# A nanobody against an Ig-like domain of myosin-binding protein C

The target was an Ig-like C2-type domain of mouse fast-type myosin-binding protein C, a protein of the skeletal muscle thick filament. The site was a face of β-strands and adjoining loops, where methionine and isoleucine side chains lay among glutamines, charged residues and glycines.

Target sequence: PVLIVTPLEDQQVFVGDRVEMSVEVSEEGAQVMWMKDGVEMTREDSYKARYRFKKDGKRHILIYSDVAQEDGGRYQVITNGGQCEAELIVEEK

Starting nanobody: EVQVVESGGGLVQPGGSLRLSCAASGFTVSFSYVVVGWYRQAPGNQHERVAIITTLGYAYYPDSVKGRFTISRDNAKNTGYLQMNSLKSEDTAVYYCATLGFTESGKSYYYWGQGTQVTVSS

Folding the sequences together gives this model.
């Protein structure tokens, strides 16, 4: 099974910030599931959304270049042997 | 092989209640790493998600059912549940359990049951 080595961490940011949410897993080439508020986030959906995915070895990274208020929420990463969650709080200046 | 089977549907009067069950089997990982959702489809419509419960137990509902429906899970029994209260005629639909888990190749995939009919009529 693929384990979570470094979990997501809670973040508090301002509208317009660049945000990276990363997790490190125990295996290279692993698949992970990303969810926001109970909705799976997929690579195919990223054309319509303000986020994109990046994979760097064992690290899986979700990126907002210009975060909006609506991007705040509860994010979760799930593997076949681990899970973690974190809250993204987006504030107006 | 992953199997998802719904039960608990039936005919009920407006204002009544039903409890749907979603029995899952065949996942290569613990059910605790499987996300459970309930969807419904009335004739001529697309599927509507009516509840989802994450692996950490967070539940989410659209406004159309919020306050009336409650999703839950029993990981020891590999089972999800949908308690439907205060049912309305517009809740009439085939209800599907969908689970989000991993295939044997390690990719994520939705696994759907065959559905259970819920009919709300006076």
């Amino acid at each position: 099974p693929v384990l979570i080595v470094t979990p997501l961490e809670d973040q508090q940011v301002f509208v317009g910030d660049r945000v990276e949410m990363s997790v490190e897993v125990s295996e290279e080439g692993a698949q992970v599931m990303w969810m926001k508020d109970g909705v799976e986030m997929t690579r195919e959906d990223s054309y319509k959304a303000r986020y994109r995915f990046k994979k760097d070895g064992k690290r899986h990274i979700l990126i907002y270049s210009d975060v909006a208020q609506e991007d705040g929420g509860r994010y979760q990463v799930i593997t076949n042997g681990g899970q973690c969650e974190a809250e993204l709080i987006v504030e107006e200046k | 092989e992953v199997q998802v089977v719904e039960s608990g549907g039936g005919l009920v009067q407006p204002g009544g209640s039903l409890r749907l069950s979603c029995a899952a089997s065949g996942f290569t990982v613990s059910f605790s790493y499987v996300v459970v959702g309930w969807y419904r489809q009335a004739p001529g419509n697309q599927h509507e998600r009516v509840a989802i419960i994450t692996t950490l137990g967070y539940a989410y509902y659209p406004d159309s059912v919020k306050g009336r429906f409650t999703i839950s899970r029993d990981n020891a029994k590999n089972t999800g549940y949908l308690q439907m209260n205060s049912l309305k005629s517009e809740d009439t639909a085939v209800y599907y359990c969908a689970t989000l888990g991993f295939t044997e190749s390690g990719k994520s995939y939705y696994y759907w049951g065959q559905g259970t009919q819920v009919t709300v009529s006076s």

All structures and effects on binding were computed with a model, not measured. Numbering is sequential along each chain and follows no antibody scheme.

In the starting complex, the nanobody's first binding loop, CDR1, lay against target residues N80 to Q83. CDR2 met the target's R74, Q76, Q83 and E85 and its loop at D37 and G38, while CDR3 covered the area around target M33 and I78. Each design was made from, and compared with, the best so far, called the working design.

## 1. L56N

The CDR2 substitution L56N was strongly disfavored by the calculation. Leucine had rested against target Q76, Q83 and E85, whereas the variant could not be placed reliably. Those polar residues all carry methylene groups, which may have suited leucine better than an amide that must shed water and find hydrogen-bond partners.

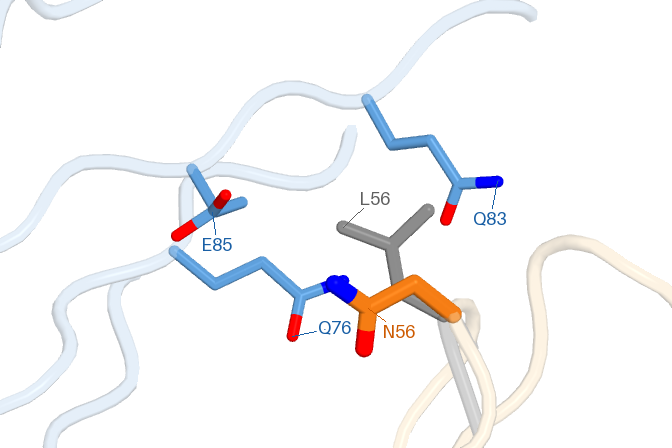
L56N laid onto the earlier pose, with the old side chain gray, the new one orange and target Q76, Q83 and E85 blue. Dashes in these pictures mark polar contacts in a single prediction; the description keeps to bonds found in a majority of the models.

## 2. L56G

With L56G, the nanobody was predicted to bind more weakly. Glycine only grazed target Q83 and E85, and contacts from binder T55 to target I78 and from binder F102 to target Q31 also disappeared. Removing the side chain cost less than asparagine had, suggesting that an ill-matched polar group was more harmful here than a gap.

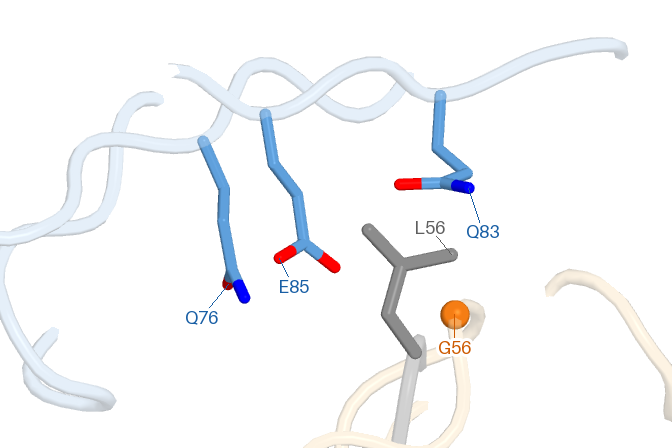
L56G beside target Q76, Q83 and E85.

## 3. Y33L

Y33L, in CDR1, ranked better and became the working design. Tyrosine had lain along target G81, G82 and Q83 and formed a hydrogen bond to the G81 backbone. Leucine gave up that bond but kept the packing and added target N80. Glycines leave their backbone exposed, and a compact aliphatic group may have fitted that surface better.

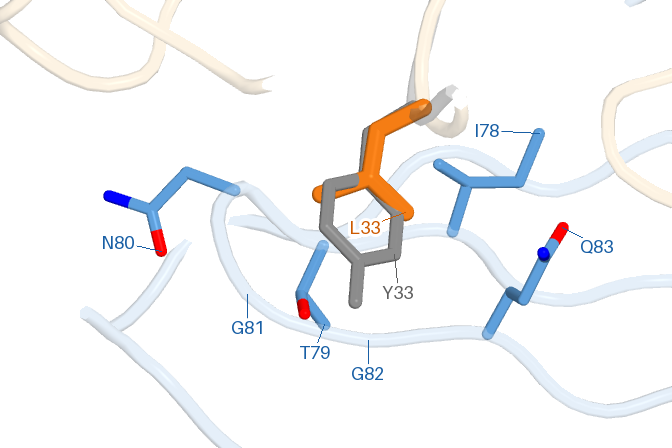
Y33L with the target segment from I78 to Q83.

## 4. T55W

The design carrying T55W in CDR2 was expected to be a much weaker binder. Threonine had formed hydrogen bonds with target Q76 and Q83, including one from its backbone to Q83, and had touched target I78. Tryptophan gave no dependable pose, probably because it lacked the hydroxyl, with its bulk a possible further burden.

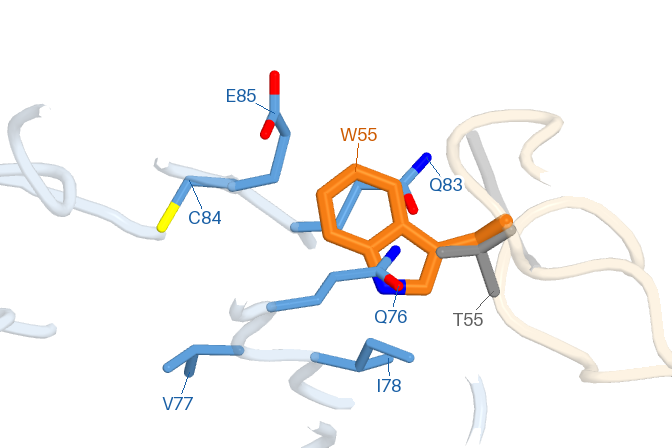
T55W superimposed on the earlier pose, near target Q76, I78, Q83 and E85.

## 5. S105N

S105N, in CDR3, left the ranking essentially unchanged and was not kept. Serine had only brushed target Q31, and asparagine made no persistent contact, as might be expected at the rim of an interface.

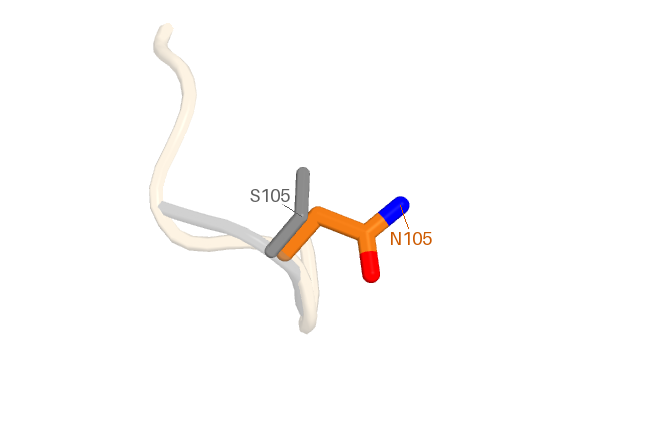
S105N, with no target residue near enough to be drawn.

## 6. Y58V

The calculation was indifferent to Y58V in CDR2, so tyrosine stayed. Its ring had leaned on target R74 and E85, while valine held no steady contact, and the hydrogen bond from binder S108 to target E40 was lost as well. The aromatic contact apparently contributed little.

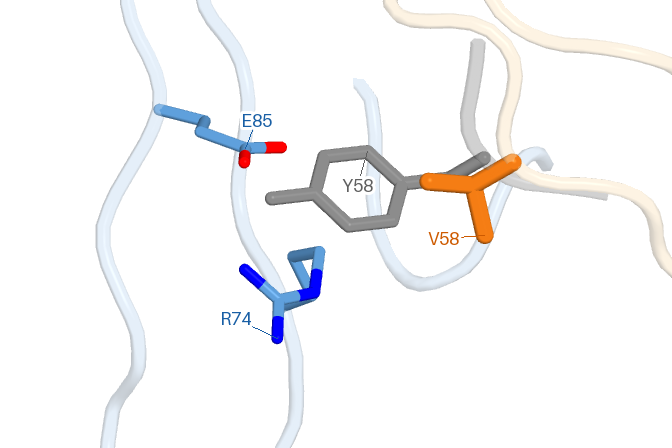
Y58V with target R74 and E85.

## 7. T55I

T55I ranked far worse than the working design. The threonine hydrogen bonds to target Q76 and Q83 gave way to a complex that could not be modelled with confidence. Isoleucine is β-branched like threonine and far smaller than tryptophan, so the two results pointed to the missing hydroxyl, although a tight limit on size could also explain both.

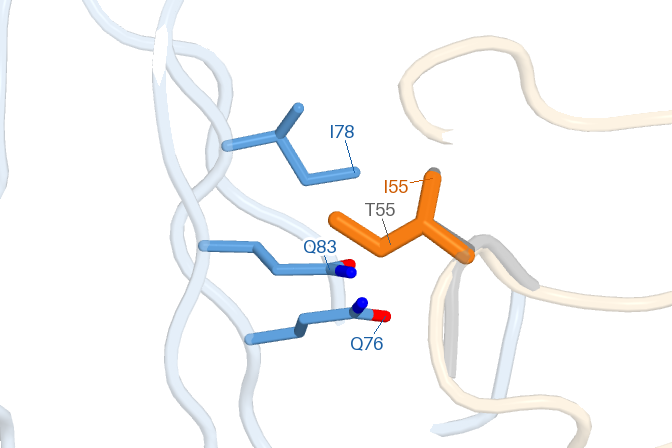
T55I laid onto the earlier pose, beside target Q76, I78 and Q83.

## 8. Y58R

The Y58R variant was predicted to bind more tightly, and the substitution joined Y33L in the working design. Like tyrosine, arginine lay against target R74, but it turned the contact with target E85 into a salt bridge. That pairing seemingly outweighed the nearby positive charge of R74, and it offered something that neither tyrosine nor valine could.

Elsewhere, binder S108 traded its hydrogen bond to target E40 for contact with target M33. Binder R49 lost its bond to the target's G38 backbone, and binder F102 lost touch with target I78.

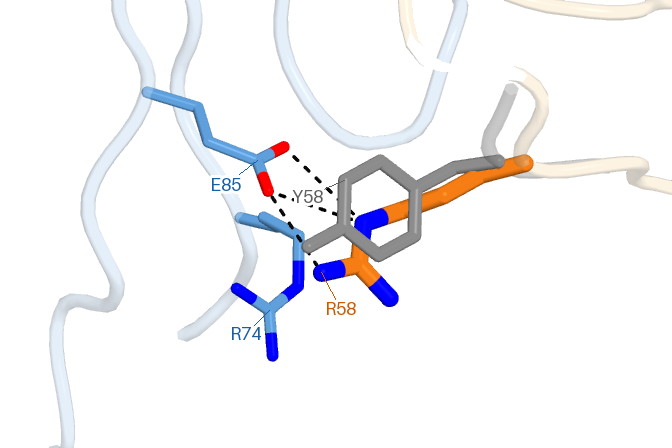
Y58R with target R74 and E85.

## 9. Y60V

Y60V, in CDR2, was disfavored by the calculation. Tyrosine had covered target D37 and G38, but valine scarcely reached D37. A long, flat ring can lie over exposed loop backbone, and valine was probably too short to do so.

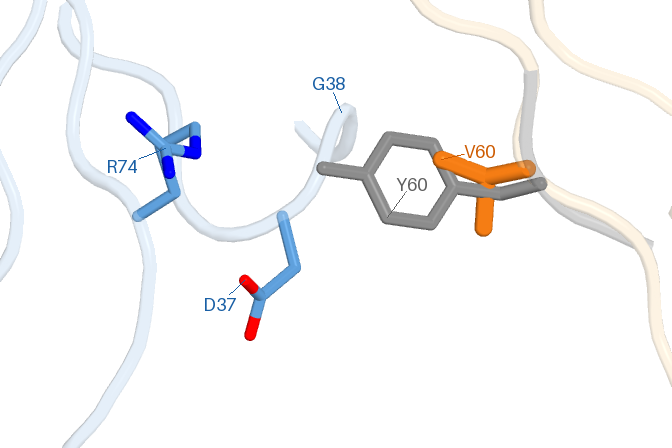
Y60V near target D37, G38 and R74.

## 10. V29L, S32H, R58L and S108D

Together, V29L, S32H, R58L and S108D ranked far worse. In the working design, binder V29 had met target N80, S32 had skimmed target Q83, R58 had paired with target E85, and S108 had touched target M33. The variant had no trustworthy pose. Losing the salt bridge or placing aspartate near target E40 may have hurt, but no single cause could be isolated.

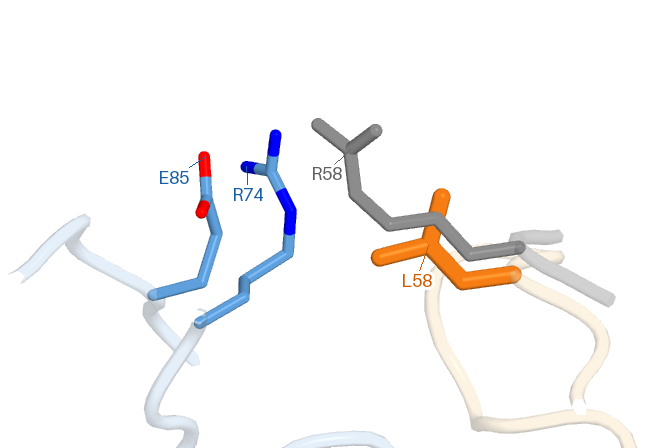
R58L beside target R74 and E85.

## 11. S108P

With S108P in CDR3, predicted binding was about the same, and the working design was retained. Proline kept the serine contact with target M33 and added Q31. Meanwhile binder F102 gained target I78 but lost Q31 and V32, so the packing seemed redistributed more than improved.

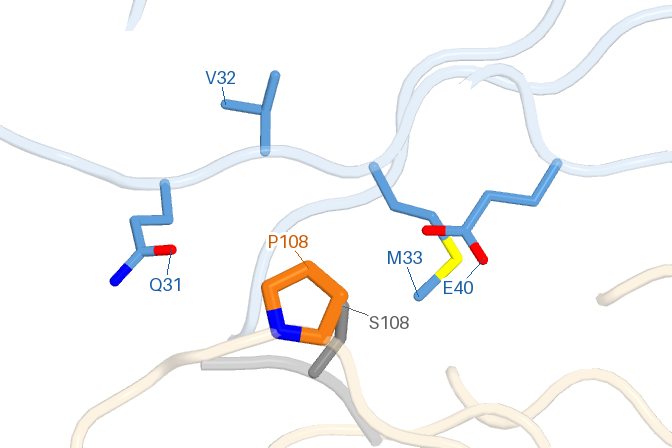
S108P among target Q31, V32, M33 and E40.

## 12. L33H, T55I, Y60T and F102K

The combination of L33H, T55I, Y60T and F102K was predicted to bind far more weakly. No reliable arrangement emerged to replace the old contacts, among them those of binder L33 with target G81 to Q83 and of binder F102 with target Q31 to M33, T79 and N80. T55I had been very costly alone and could have sufficed, so the effects of the others remained unknown.

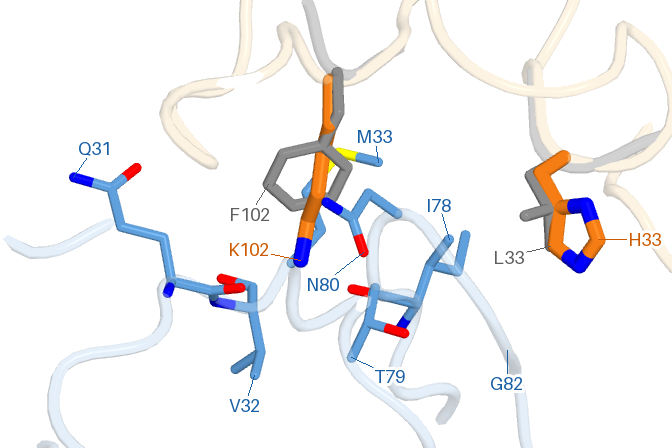
F102K and L33H overlaid on the earlier pose, with target Q31 to M33, I78 to N80 and G82.

## 13. V29Q, V35M, R58K and Y60K

The calculation strongly disfavored the design with V29Q, V35M, R58K and Y60K. The original residues had contacted, respectively, target N80, M35, the R74 and E85 pair, and the loop at D37 and G38. The variant's placement was uncertain. Loss of the Y60 ring was a plausible contributor, as was crowding against target M35, but the substitutions could not be separated.

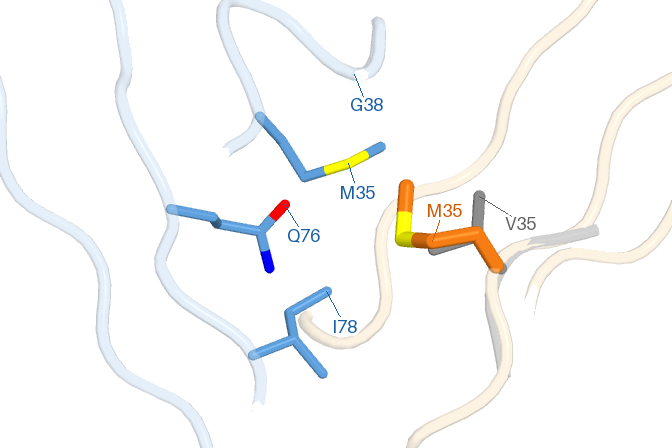
V35M with target M35, G38, Q76 and I78.

## 14. V29S

V29S, in CDR1, ranked about level with the working design and was not adopted. Serine sat against target N80 as valine had, and binder F102 regained contact with target I78. The position evidently did not require a hydrophobic side chain.

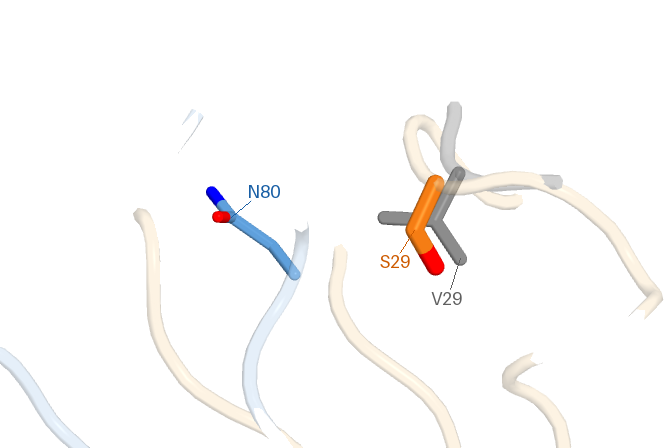
V29S next to target N80.

## 15. V29S, S30G, K107E and S108P

The design combining V29S, S30G, K107E and S108P was expected to be a stronger binder, and all four substitutions entered the working design. Binder S29 kept the contact with target N80 and added a hydrogen bond to its backbone, while position 30 had no lasting contact before or after. Binder E107 lightly touched target Q31, where lysine had made no steady contact. P108 lay against target Q31 and M33, and binder F102 exchanged target Q31 for I78.

V29S and S108P had each been neutral alone, so the gain presumably came from the other two substitutions or from the combination. Glycine might have let CDR1 settle while proline stiffened CDR3, but the contacts did not establish this.

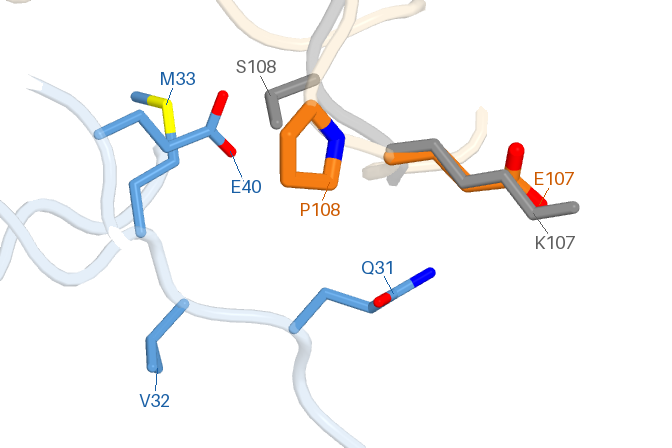
S108P and K107E with target Q31, V32, M33 and E40.

## 16. I52S, T55M, Y60R and P108Q

Much weaker binding was predicted for I52S, T55M, Y60R and P108Q together. They replaced binder I52 and Y60 at the target's G38 loop, the T55 hydroxyl at target Q76 and Q83, and the proline on target Q31 and M33. The model found no convincing pose. This agreed with the single substitutions at positions 55 and 60, without showing which change mattered most.

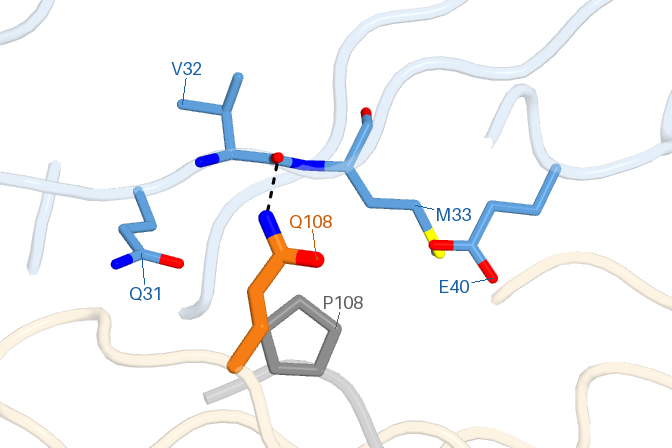
P108Q near target Q31, V32, M33 and E40.

## 17. T28S

T28S, in CDR1, was neither favored nor disfavored and was not carried forward. Neither residue engaged the target consistently, so removing a methyl group presumably disturbed little.

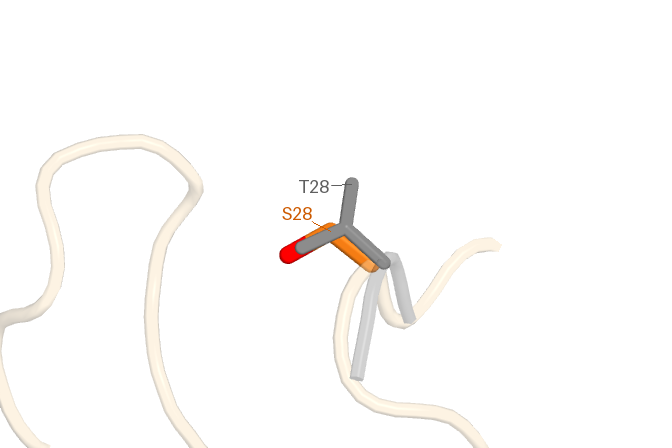
T28S, with no target residue within drawing distance.

## 18. S32G, T55D, R58N and Y60L

The set S32G, T55D, R58N and Y60L ranked far worse. Binder S32 had hardly touched target Q83, but T55 had bonded to target Q76 and Q83, R58 had paired with target E85, and Y60 had covered target D37 and G38. The variant could not be positioned with confidence. Disturbing so much of CDR2 at once was the likely cause, though the individual shares were unknown.

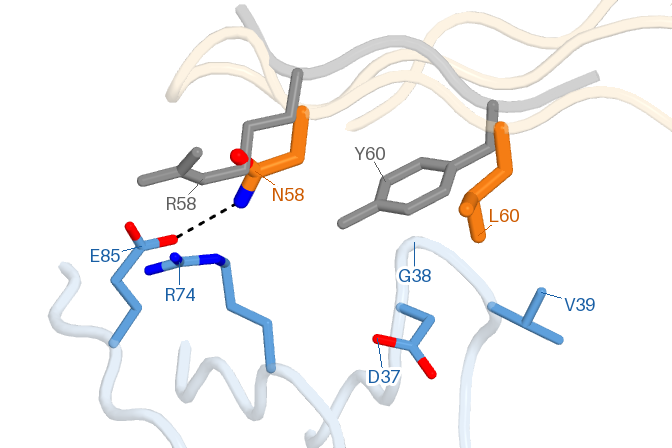
Y60L and R58N with target D37, G38, V39, R74 and E85.

## The final design

Design 15 was the best overall and ranked far better than the starting nanobody. It carried V29S, S30G, Y33L, Y58R, K107E and S108P, and its interface was predicted with confidence.

Final sequence: EVQVVESGGGLVQPGGSLRLSCAASGFTSGFSLVVVGWYRQAPGNQHERVAIITTLGRAYYPDSVKGRFTISRDNAKNTGYLQMNSLKSEDTAVYYCATLGFTESGEPYYYWGQGTQVTVSS

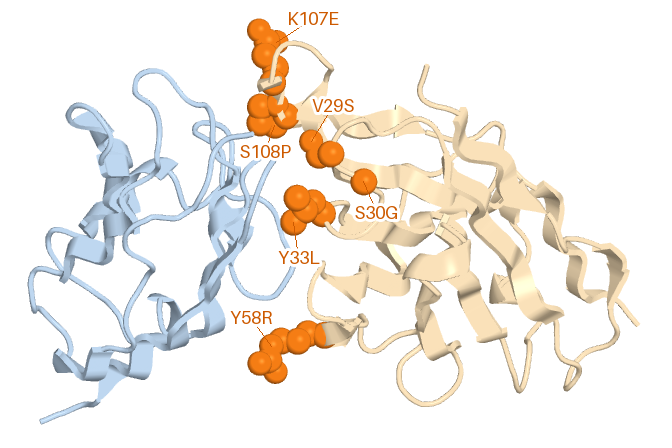
The whole final complex, with the target pale blue, the binder pale orange and side chains that differ from the start as orange spheres.

## What the predictions favored

The clearest preferences lay in the binder's CDR2. The predictions favored threonine at 55, a small hydrogen-bonding partner for target Q76 and Q83, and nonpolar leucine at 56 against target Q83 and E85. They also favored arginine at 58 to pair with target E85, and a tyrosine ring at 60 over target D37 and G38.

In CDR1, leucine was preferred to tyrosine at 33, along the target's glycine loop. Binder S29, G30, E107 and P108 were favored as a group. In CDR3, L100 and F102 together covered the hydrophobic patch of target M33, M35 and I78, and Y110 formed a hydrogen bond to target E40, although none of the three was tested alone.

The changes to avoid, by these calculations, were larger hydrophobic residues at binder position 55, asparagine or glycine at 56, and a short side chain such as valine at 60. Conservative substitutions at the peripheral positions 28 and 105 made little predicted difference.